# Substitutions in a minibinder against an amino acid transporter

The starting design is an 89-residue minibinder with three helices, modelled against an amino acid transporter from Parenemella sanctibonifatiensis, possibly just one domain of that protein.

Target sequence: MNLDDVIEMVSGMMRPYPRSWWIAGGWAVDCHAGRETRAHGDVDIMMDARDNAELFELLAGRGPRLRTSRTGEEEPWDGRHLPAGPYVVRVDVDGVLFEFLPSLFEGREWVFPRGSHGIRRDRDEFNLETPVGVPCAPPEVVLLYKSRQLVPKDNEDFATLLPVLSSSQRAWLAGTLKDDHPWKGELGD

Starting design: MTAAEIAAEARRIDRRMRELIALQRANGVDPDSEEYDGSSYQLRSALLIMHYAPLPDQRRALRSARRLLRRFERQVRRQVRRARRRAAR

Computed backbone of the complex, before any changes:
């Protein structure tokens, strides 16, 4: 499945969804680059956890499942309101796994799910135009998640997105990293 | 439990959570050194549900928030003890 297929499939599926949503994860890298950069797997979609009733209405006919992040256990979703954090909502659409990521927004700020002090980003930073014309999580937010994993493909994604980042985005991401993080020297310029 | 009583409990839990976060800050607890369990994040999310969801969901969120607050407090106390021991060396 190529980038154009993913964009078409996501756009079609999310058209009746009445709230904000953003492509996240590996496919968001390609969305910001405007081209297919490497093979990717699941389609990740971020949304505000407060809107999960609307998400259930969107997904009810597709057999949505909850995956518990800590244990990996899955159960059917009965439509109850979900907190951000413990669950990923999964559906299979035409052989493609979609994962919906209910995320915490406090007032006007997206909140990173790791750490008790909370790394935050203003929601206005999620209003980016992308080359592909669909909403995507900001590239510095995408990279923040990857900065905590640092497998080889995360370094590839960093190299891909570095030229796309504005100076403001670079500064914000650098501020989220420890002084000895391997990406930090690259962000200083 | 009535909606008014849930709202009062939510304010108490929120206040205690903020006190625990302040305690972390006062002791230099590094957010990246925390165990990845997400208890503070999930607690914030549960508190938000109590403001907007139907009453049955509010009741579930309250029960979860009470458990999460206890877990978060234990985590913070461990972190602070470790930080104080390191500072004393």
């Amino acid at each position: 499945m190529n980038l154009d297929d993913v964009i078409e499939m996501v756009s079609g599926m999310m058209r009746p969804y009445p709230r904000s949503w953003w492509i996240a994860g590996g496919w968001a890298v390609d969305c910001h680059a405007g081209r297919e950069t490497r093979a990717h797997g699941d389609v990740d979609i971020m949304m505000d956890a407060r809107d999960n009733a609307e998400l259930f209405e969107l997904l009810a006919g597709r057999g949505p499942r909850l995956r518990t992040s800590r244990t990996g256990e899955e159960e059917p979703w009965d439509g109850r309101h979900l907190p951000a954090g413990p669950y990923v909502v999964r559906v299979d659409v035409d052989g493609v796994l979609f994962e919906f990521l209910p995320s915490l927004f406090e007032g006007r700020e997206w909140v990173f799910p790791r750490g008790s002090h909370g790394i935050r980003r203003d929601r206005d930073e999620f209003n980016l135009e992308t080359p592909v014309g669909v909403p995507c999580a900001p590239p510095e937010v995408v990279l923040l998640y990857k900065s905590r994993q640092l497998v080889p493909k995360d370094n590839e994604d960093f190299a891909t997105l570095l030229p796309v980042l504005s100076s403001s985005q670079r500064a914000w991401l650098a501020g989220t990293l420890k002084d000895d993080h391997p990406w930090k020297g690259e962000l200083g310029d | 439990m009535t909606a008014a009583e849930i709202a009062a409990e939510a304010r108490r839990i929120d206040r205690r959570m903020r006190e625990l976060i302040a305690l972390q800050r006062a002791n230099g607890v590094d957010p990246d050194s925390e165990e990845y369990d997400g208890s503070s994040y999930q607690l914030r999310s549960a508190l938000l549900i109590m403001h907007y969801a139907p009453l049955p969901d509010q009741r579930r969120a309250l029960r979860s928030a009470r458990r999460l607050l206890r877990r978060f407090e234990r985590q913070v106390r461990r972190q602070v003890r470790r930080a104080r021991r390191r500072a004393a060396r």

The binder's second helix lies across a surface made mostly of target loops. Its Tyr41 sits among the target's Ala84, Gly85, Leu104, Val111, Phe112 and Pro113, with Arg44 and Ser45 about a turn further along. On one flank, the binder's first helix and the following loop meet target residues Arg114, Ser116 and His117. On the other, the end of the second helix and start of the third reach the target's Arg50 and His81.

All structures and changes in binding described here are computed predictions, not measurements. Each step is compared with the baseline, the best design up to that point.

## Step 1: S45Y + Y52G

The predicted effect of S45Y + Y52G is negative. The binder's Ser45 fits against the target's Pro83 and Ala84, hydrogen bonding to the Ala84 backbone. Tyrosine gives up these contacts and lies against the target's Ala49, Gly85, Pro86 and Tyr87. Meanwhile, Gly52 has no side chain to replace Tyr52 against the target's Arg50. Either substitution could be responsible.

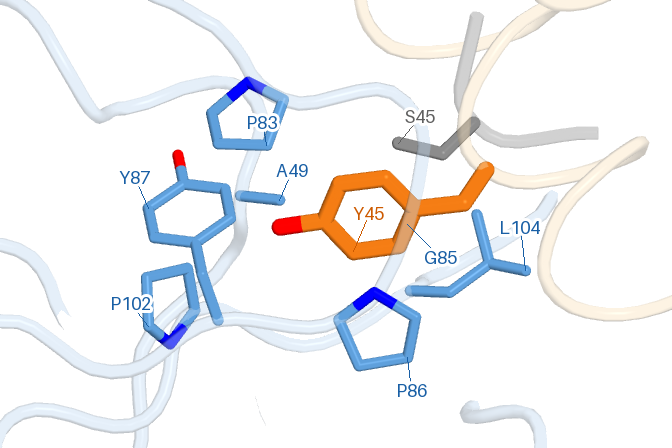
S45Y, with the old side chain in gray, the new one in orange and target residues, including Pro83, Gly85, Pro86 and Tyr87, in blue. Here and below, any dashes link polar atoms that lie close in one sampled model; the description keeps to bonds found in a majority of the models.

## Step 2: S45V

S45V is predicted to be severely damaging, and the model finds no reliable placement for the binder. Valine is only a little larger than serine, but it is branched and cannot donate a side-chain hydrogen bond to the backbone of the target's Ala84. This suggests a snug site suited to a small hydroxyl.

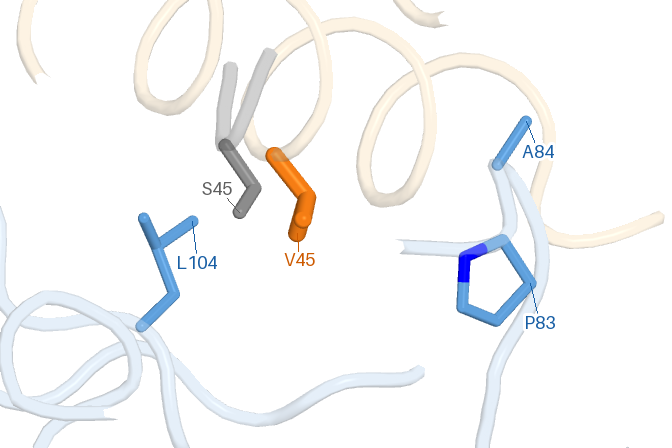
S45V beside the target's Pro83, Ala84 and Leu104.

## Step 3: Y36D

Y36D is predicted to boost binding and becomes the baseline. In the loop before the binder's second helix, Tyr36 rests on the target's Arg114. Aspartate instead contacts the target's Gly115 and hydrogen bonds to its backbone. A short hydrogen-bond acceptor seems to suit this stretch of main chain better than an aromatic ring.

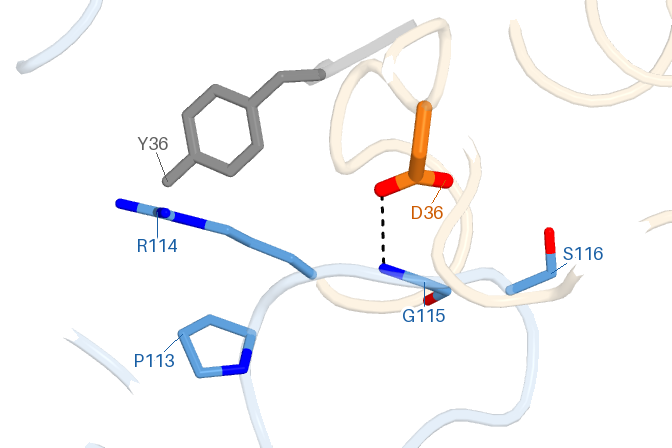
Y36D with the target's Pro113, Arg114, Gly115 and Ser116.

## Step 4: P31V + D57R

P31V + D57R scores far below the baseline, with no dependable binding mode. In the baseline, loop residue Pro31 touches the target's His117, while Asp57 in the third helix hydrogen bonds to the backbone of the target's His81. Valine could reshape the loop, and arginine reverses the charge at 57, but their effects cannot be separated.

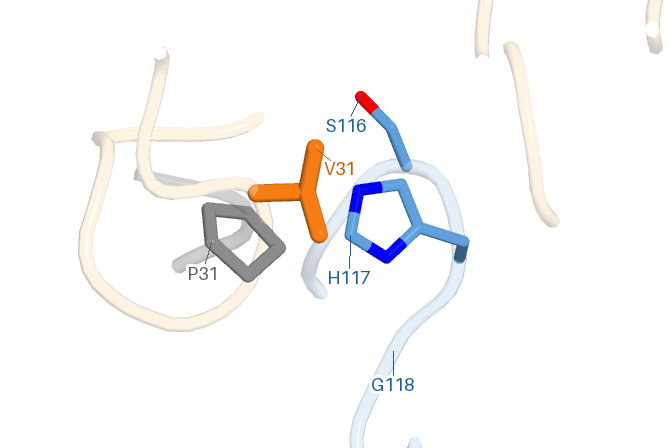
P31V, with the variant laid onto the earlier design's pose, near the target's Ser116, His117 and Gly118.

## Step 5: L48F

L48F is predicted to diminish binding. Leu48, in the binder's second helix, leans on the target's Arg50. Phenylalanine keeps that contact and adds the target's Leu104, but the binder's Tyr41 and Gln42 lose touch with Gly85, and Ser45 with Pro83. The larger ring may nudge the helix off its seat.

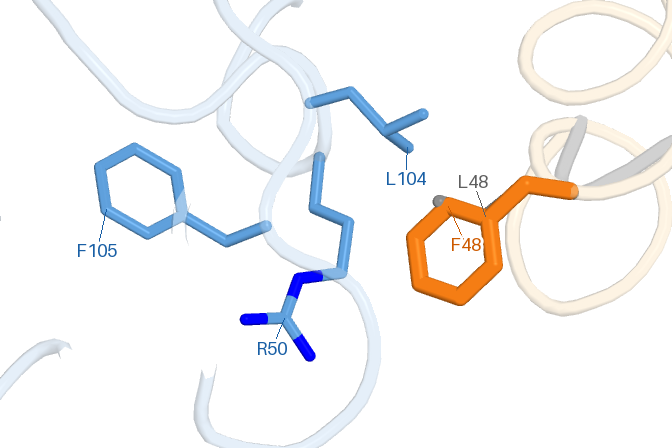
L48F with the target's Arg50, Leu104 and Phe105.

## Step 6: Y41E + Y52L

Y41E + Y52L is predicted to destabilize the complex greatly, leaving the binder's position uncertain. Tyr41 normally fills a largely nonpolar site and hydrogen bonds to the backbone of the target's Leu104, while Tyr52 lies against the target's Arg50 and His81. Burying glutamate at 41 would probably be costly, although the leucine may contribute too.

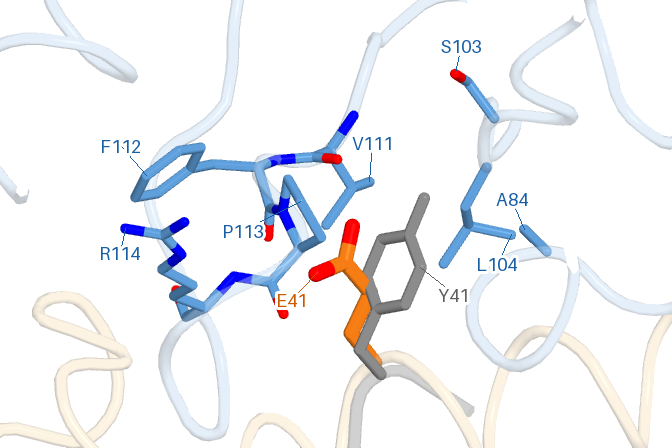
Y41E, superimposed on the earlier design's pose, among target residues including Ala84, Leu104, Val111 and Pro113.

## Step 7: Y41P + R44Q

For Y41P + R44Q the predicted effect is strongly negative, and no convincing complex emerges. Proline removes the aromatic ring and can distort the binder's helix. Glutamine lacks the charge with which Arg44 forms a salt bridge to the target's Glu106. Either loss might be enough.

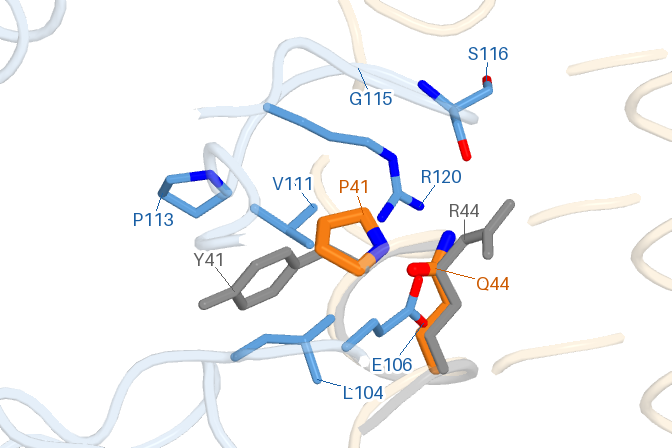
Y41P + R44Q, laid onto the earlier design's pose, with target residues including Leu104, Glu106, Val111 and Pro113.

## Step 8: Y41M

On its own, Y41M is predicted to be highly damaging, again without a trustworthy pose. Methionine is hydrophobic and favors helices, but has neither tyrosine's flat ring nor its hydroxyl. The site around the target's Leu104 and Val111 appears to need that shape, that hydrogen-bonding ability, or both.

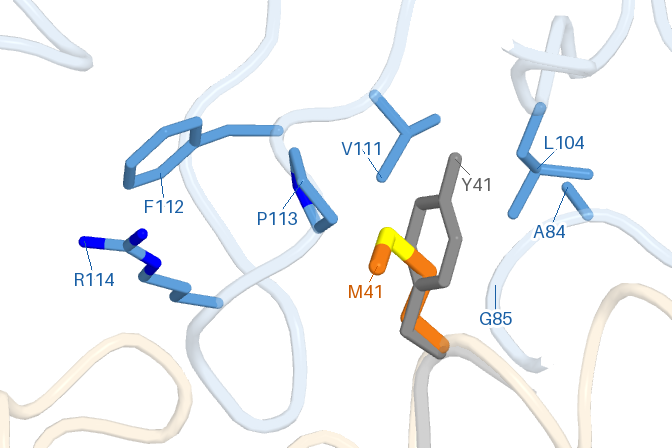
Y41M, overlaid on the earlier design's pose, with target residues including Ala84, Leu104, Val111 and Phe112.

## Step 9: P31G + S40L

P31G + S40L is predicted to be advantageous, and both substitutions join the baseline. Where Pro31 touches the target's His117, Gly31 makes main-chain hydrogen bonds with the target's Gly115 and Ser116. Glycine's flexibility and free amide NH plausibly allow this approach. In the second helix, Leu40 keeps Ser40's contact with the target's Ser116 but loses the hydrogen bond to its backbone. Neither substitution can be credited alone.

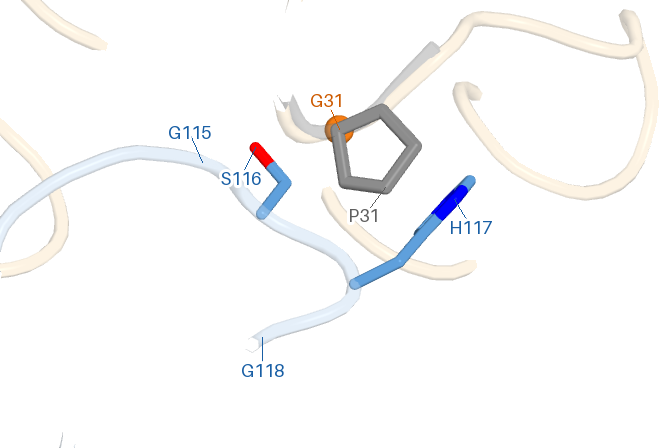
P31G beside the target's Gly115, Ser116, His117 and Gly118.

## Step 10: R44M

R44M is predicted to diminish binding sharply. Arg44 lies along the target's Leu104 and pairs with Glu106, despite the like charge of the target's Arg120 nearby. Methionine keeps Leu104 and adds Val111, but cannot form the salt bridge, and neighboring helix contacts shift. The binder's Arg18 now pairs with Glu106, apparently an inadequate replacement.

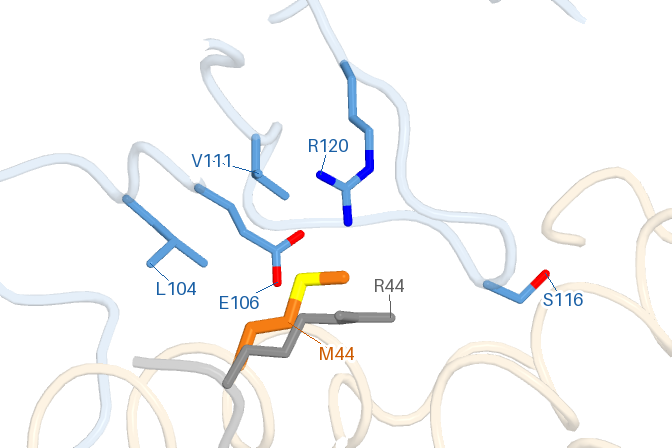
R44M with target residues including Leu104, Glu106, Val111 and Arg120.

## Step 11: R44H + R60Q

R44H + R60Q scores far below the baseline. His44 hydrogen bonds to the target's Glu106 and His117, but is shorter than arginine and mostly uncharged, and the binder's Tyr41 slips away from Val111 and Phe112. In the third helix, Gln60 gives up Arg60's contact with the target's Arg80, along with any repulsion between them. Given step 10, position 44 is the likelier cause.

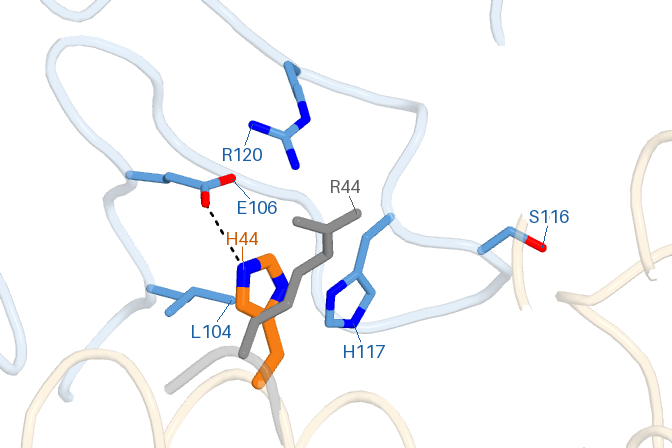
R44H with target residues including Leu104, Glu106, His117 and Arg120.

## Step 12: R44M + Y52L

R44M + Y52L is predicted to destabilize the complex markedly. Met44 again trades the salt bridge with the target's Glu106 for contact with Val111, while Leu52 takes Tyr52's place against the target's Arg50. Since R44M alone does similar damage, this shows only that the leucine offers no rescue.

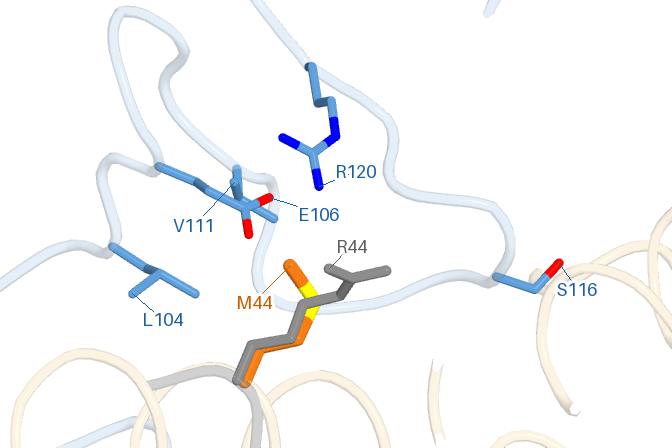
R44M, from the double substitution, near the target's Leu104, Glu106, Val111 and Arg120.

## Step 13: R44T

The predicted effect of R44T is strongly negative. Threonine still touches the target's Leu104, as the binder's Leu48 now does too, but the Glu106 salt bridge is gone. Every replacement tried at 44 lacks arginine's combination of reach and positive charge, which is probably what this position requires.

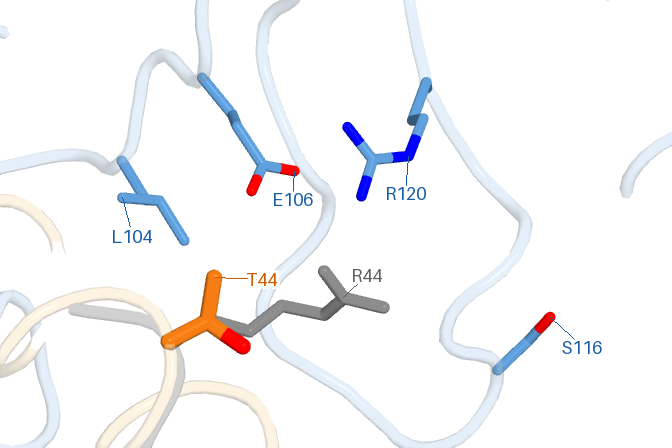
R44T with the target's Leu104, Glu106, Ser116 and Arg120.

## Step 14: D32M

D32M is predicted to be tolerated, with no clear gain, so the baseline keeps Asp32. This loop residue forms a salt bridge with the target's Arg148, whereas methionine settles against the target's Thr176 and Leu177. The new nonpolar contact may offset the lost charge pair, or neither may matter much.

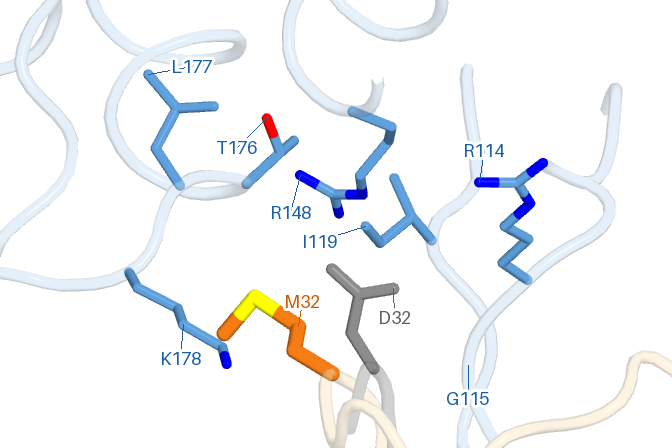
D32M with target residues including Arg148, Thr176, Leu177 and Lys178.

## Step 15: Q24Y + R25T

Q24Y + R25T scores about level with the baseline and is not kept. In the binder's first helix, Tyr24 preserves Gln24's hydrogen bond to the target's Ser116 and rests against both Ser116 and His117. Thr25 only grazes His117, which the longer Arg25 lies against. Gain and loss may cancel.

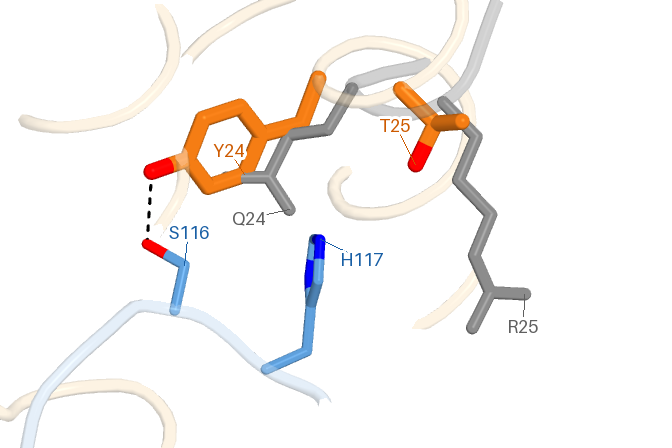
Q24Y + R25T beside the target's Ser116 and His117.

## Step 16: I21V

The predicted effect of I21V is neutral, and Ile21 stays. This first-helix residue just brushes the target's His117, and valine is similarly marginal beside Ser116. With so little contact, removing a methyl group probably changes little.

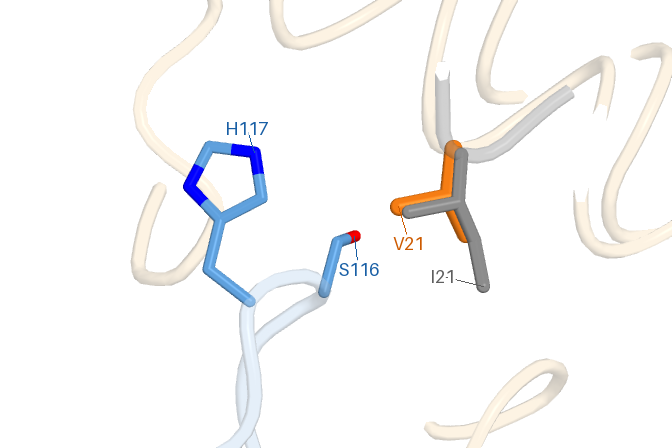
I21V near the target's Ser116 and His117.

## Step 17: A46N + L48Q

A46N + L48Q is predicted to stabilize the complex and becomes the baseline. Both positions are in the binder's second helix. Ala46 has no lasting contact with the target, whereas Asn46 reaches Pro83. Leu48 by now only skims the target's Leu104 and Phe105, while Gln48 lies against Arg50 and hydrogen bonds to the Phe105 backbone. A flexible amide may fit here better than the ring of step 5, though Asn46 could account for some or all of the gain.

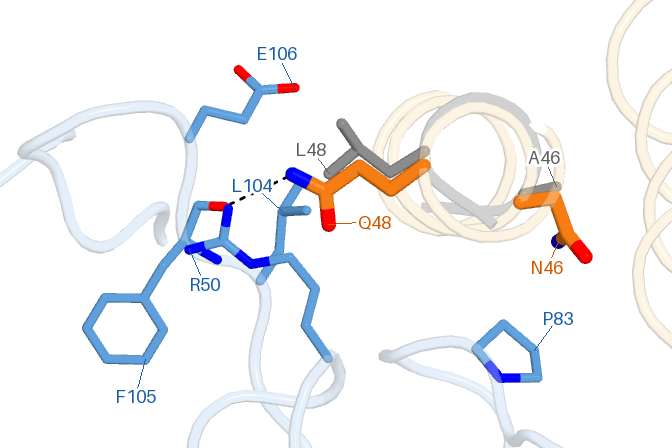
A46N + L48Q with target residues including Arg50, Pro83, Leu104 and Phe105.

## Step 18: Q75R

Q75R is predicted to leave binding essentially unchanged and is not carried forward. From the binder's third helix, glutamine and arginine alike make only glancing contact with the target's Ser116, so the added charge seems to have no partner.

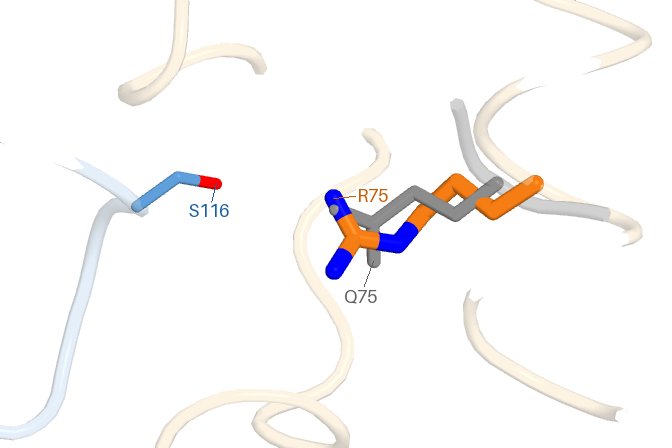
Q75R near the target's Ser116.

## The final design

The best design comes from step 17 and carries P31G + Y36D + S40L + A46N + L48Q. It scores far above the starting design, and its interface is predicted with confidence.

Final design: MTAAEIAAEARRIDRRMRELIALQRANGVDGDSEEDDGSLYQLRSNLQIMHYAPLPDQRRALRSARRLLRRFERQVRRQVRRARRRAAR

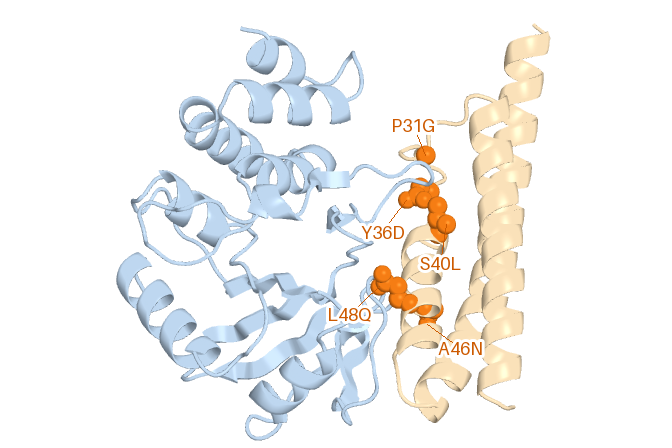
The whole final complex, with the target in pale blue, the binder in pale orange and the side chains that differ from the start as orange spheres.

## What this target wants from a binder

The predictions favor keeping three residues of the binder's second helix. Tyr41 fills the nonpolar site around the target's Leu104, Val111 and Pro113. Arg44 supplies a long, positive side chain for the target's Glu106, and Ser45 a small hydrogen-bond donor for the Ala84 backbone. Every variant that alters one of them scores lower.

Around this core, the predictions favor groups that hydrogen bond to the target's main chain: Asp36 with Gly115, Gly31 with Gly115 and Ser116, and Gln48 with Phe105. Only Asp36 is tested alone, as Gly31 comes with Leu40 and Gln48 with Asn46. Binder positions 21, 24, 25, 32 and 75 accept the substitutions tried with little predicted change.

The changes to avoid are replacing the tyrosine at 41, removing the charge at 44, and putting a branched or bulky residue at 45 or a phenylalanine at 48. In these models, extra nonpolar contact does not make up for disturbing the central helix or its polar interactions.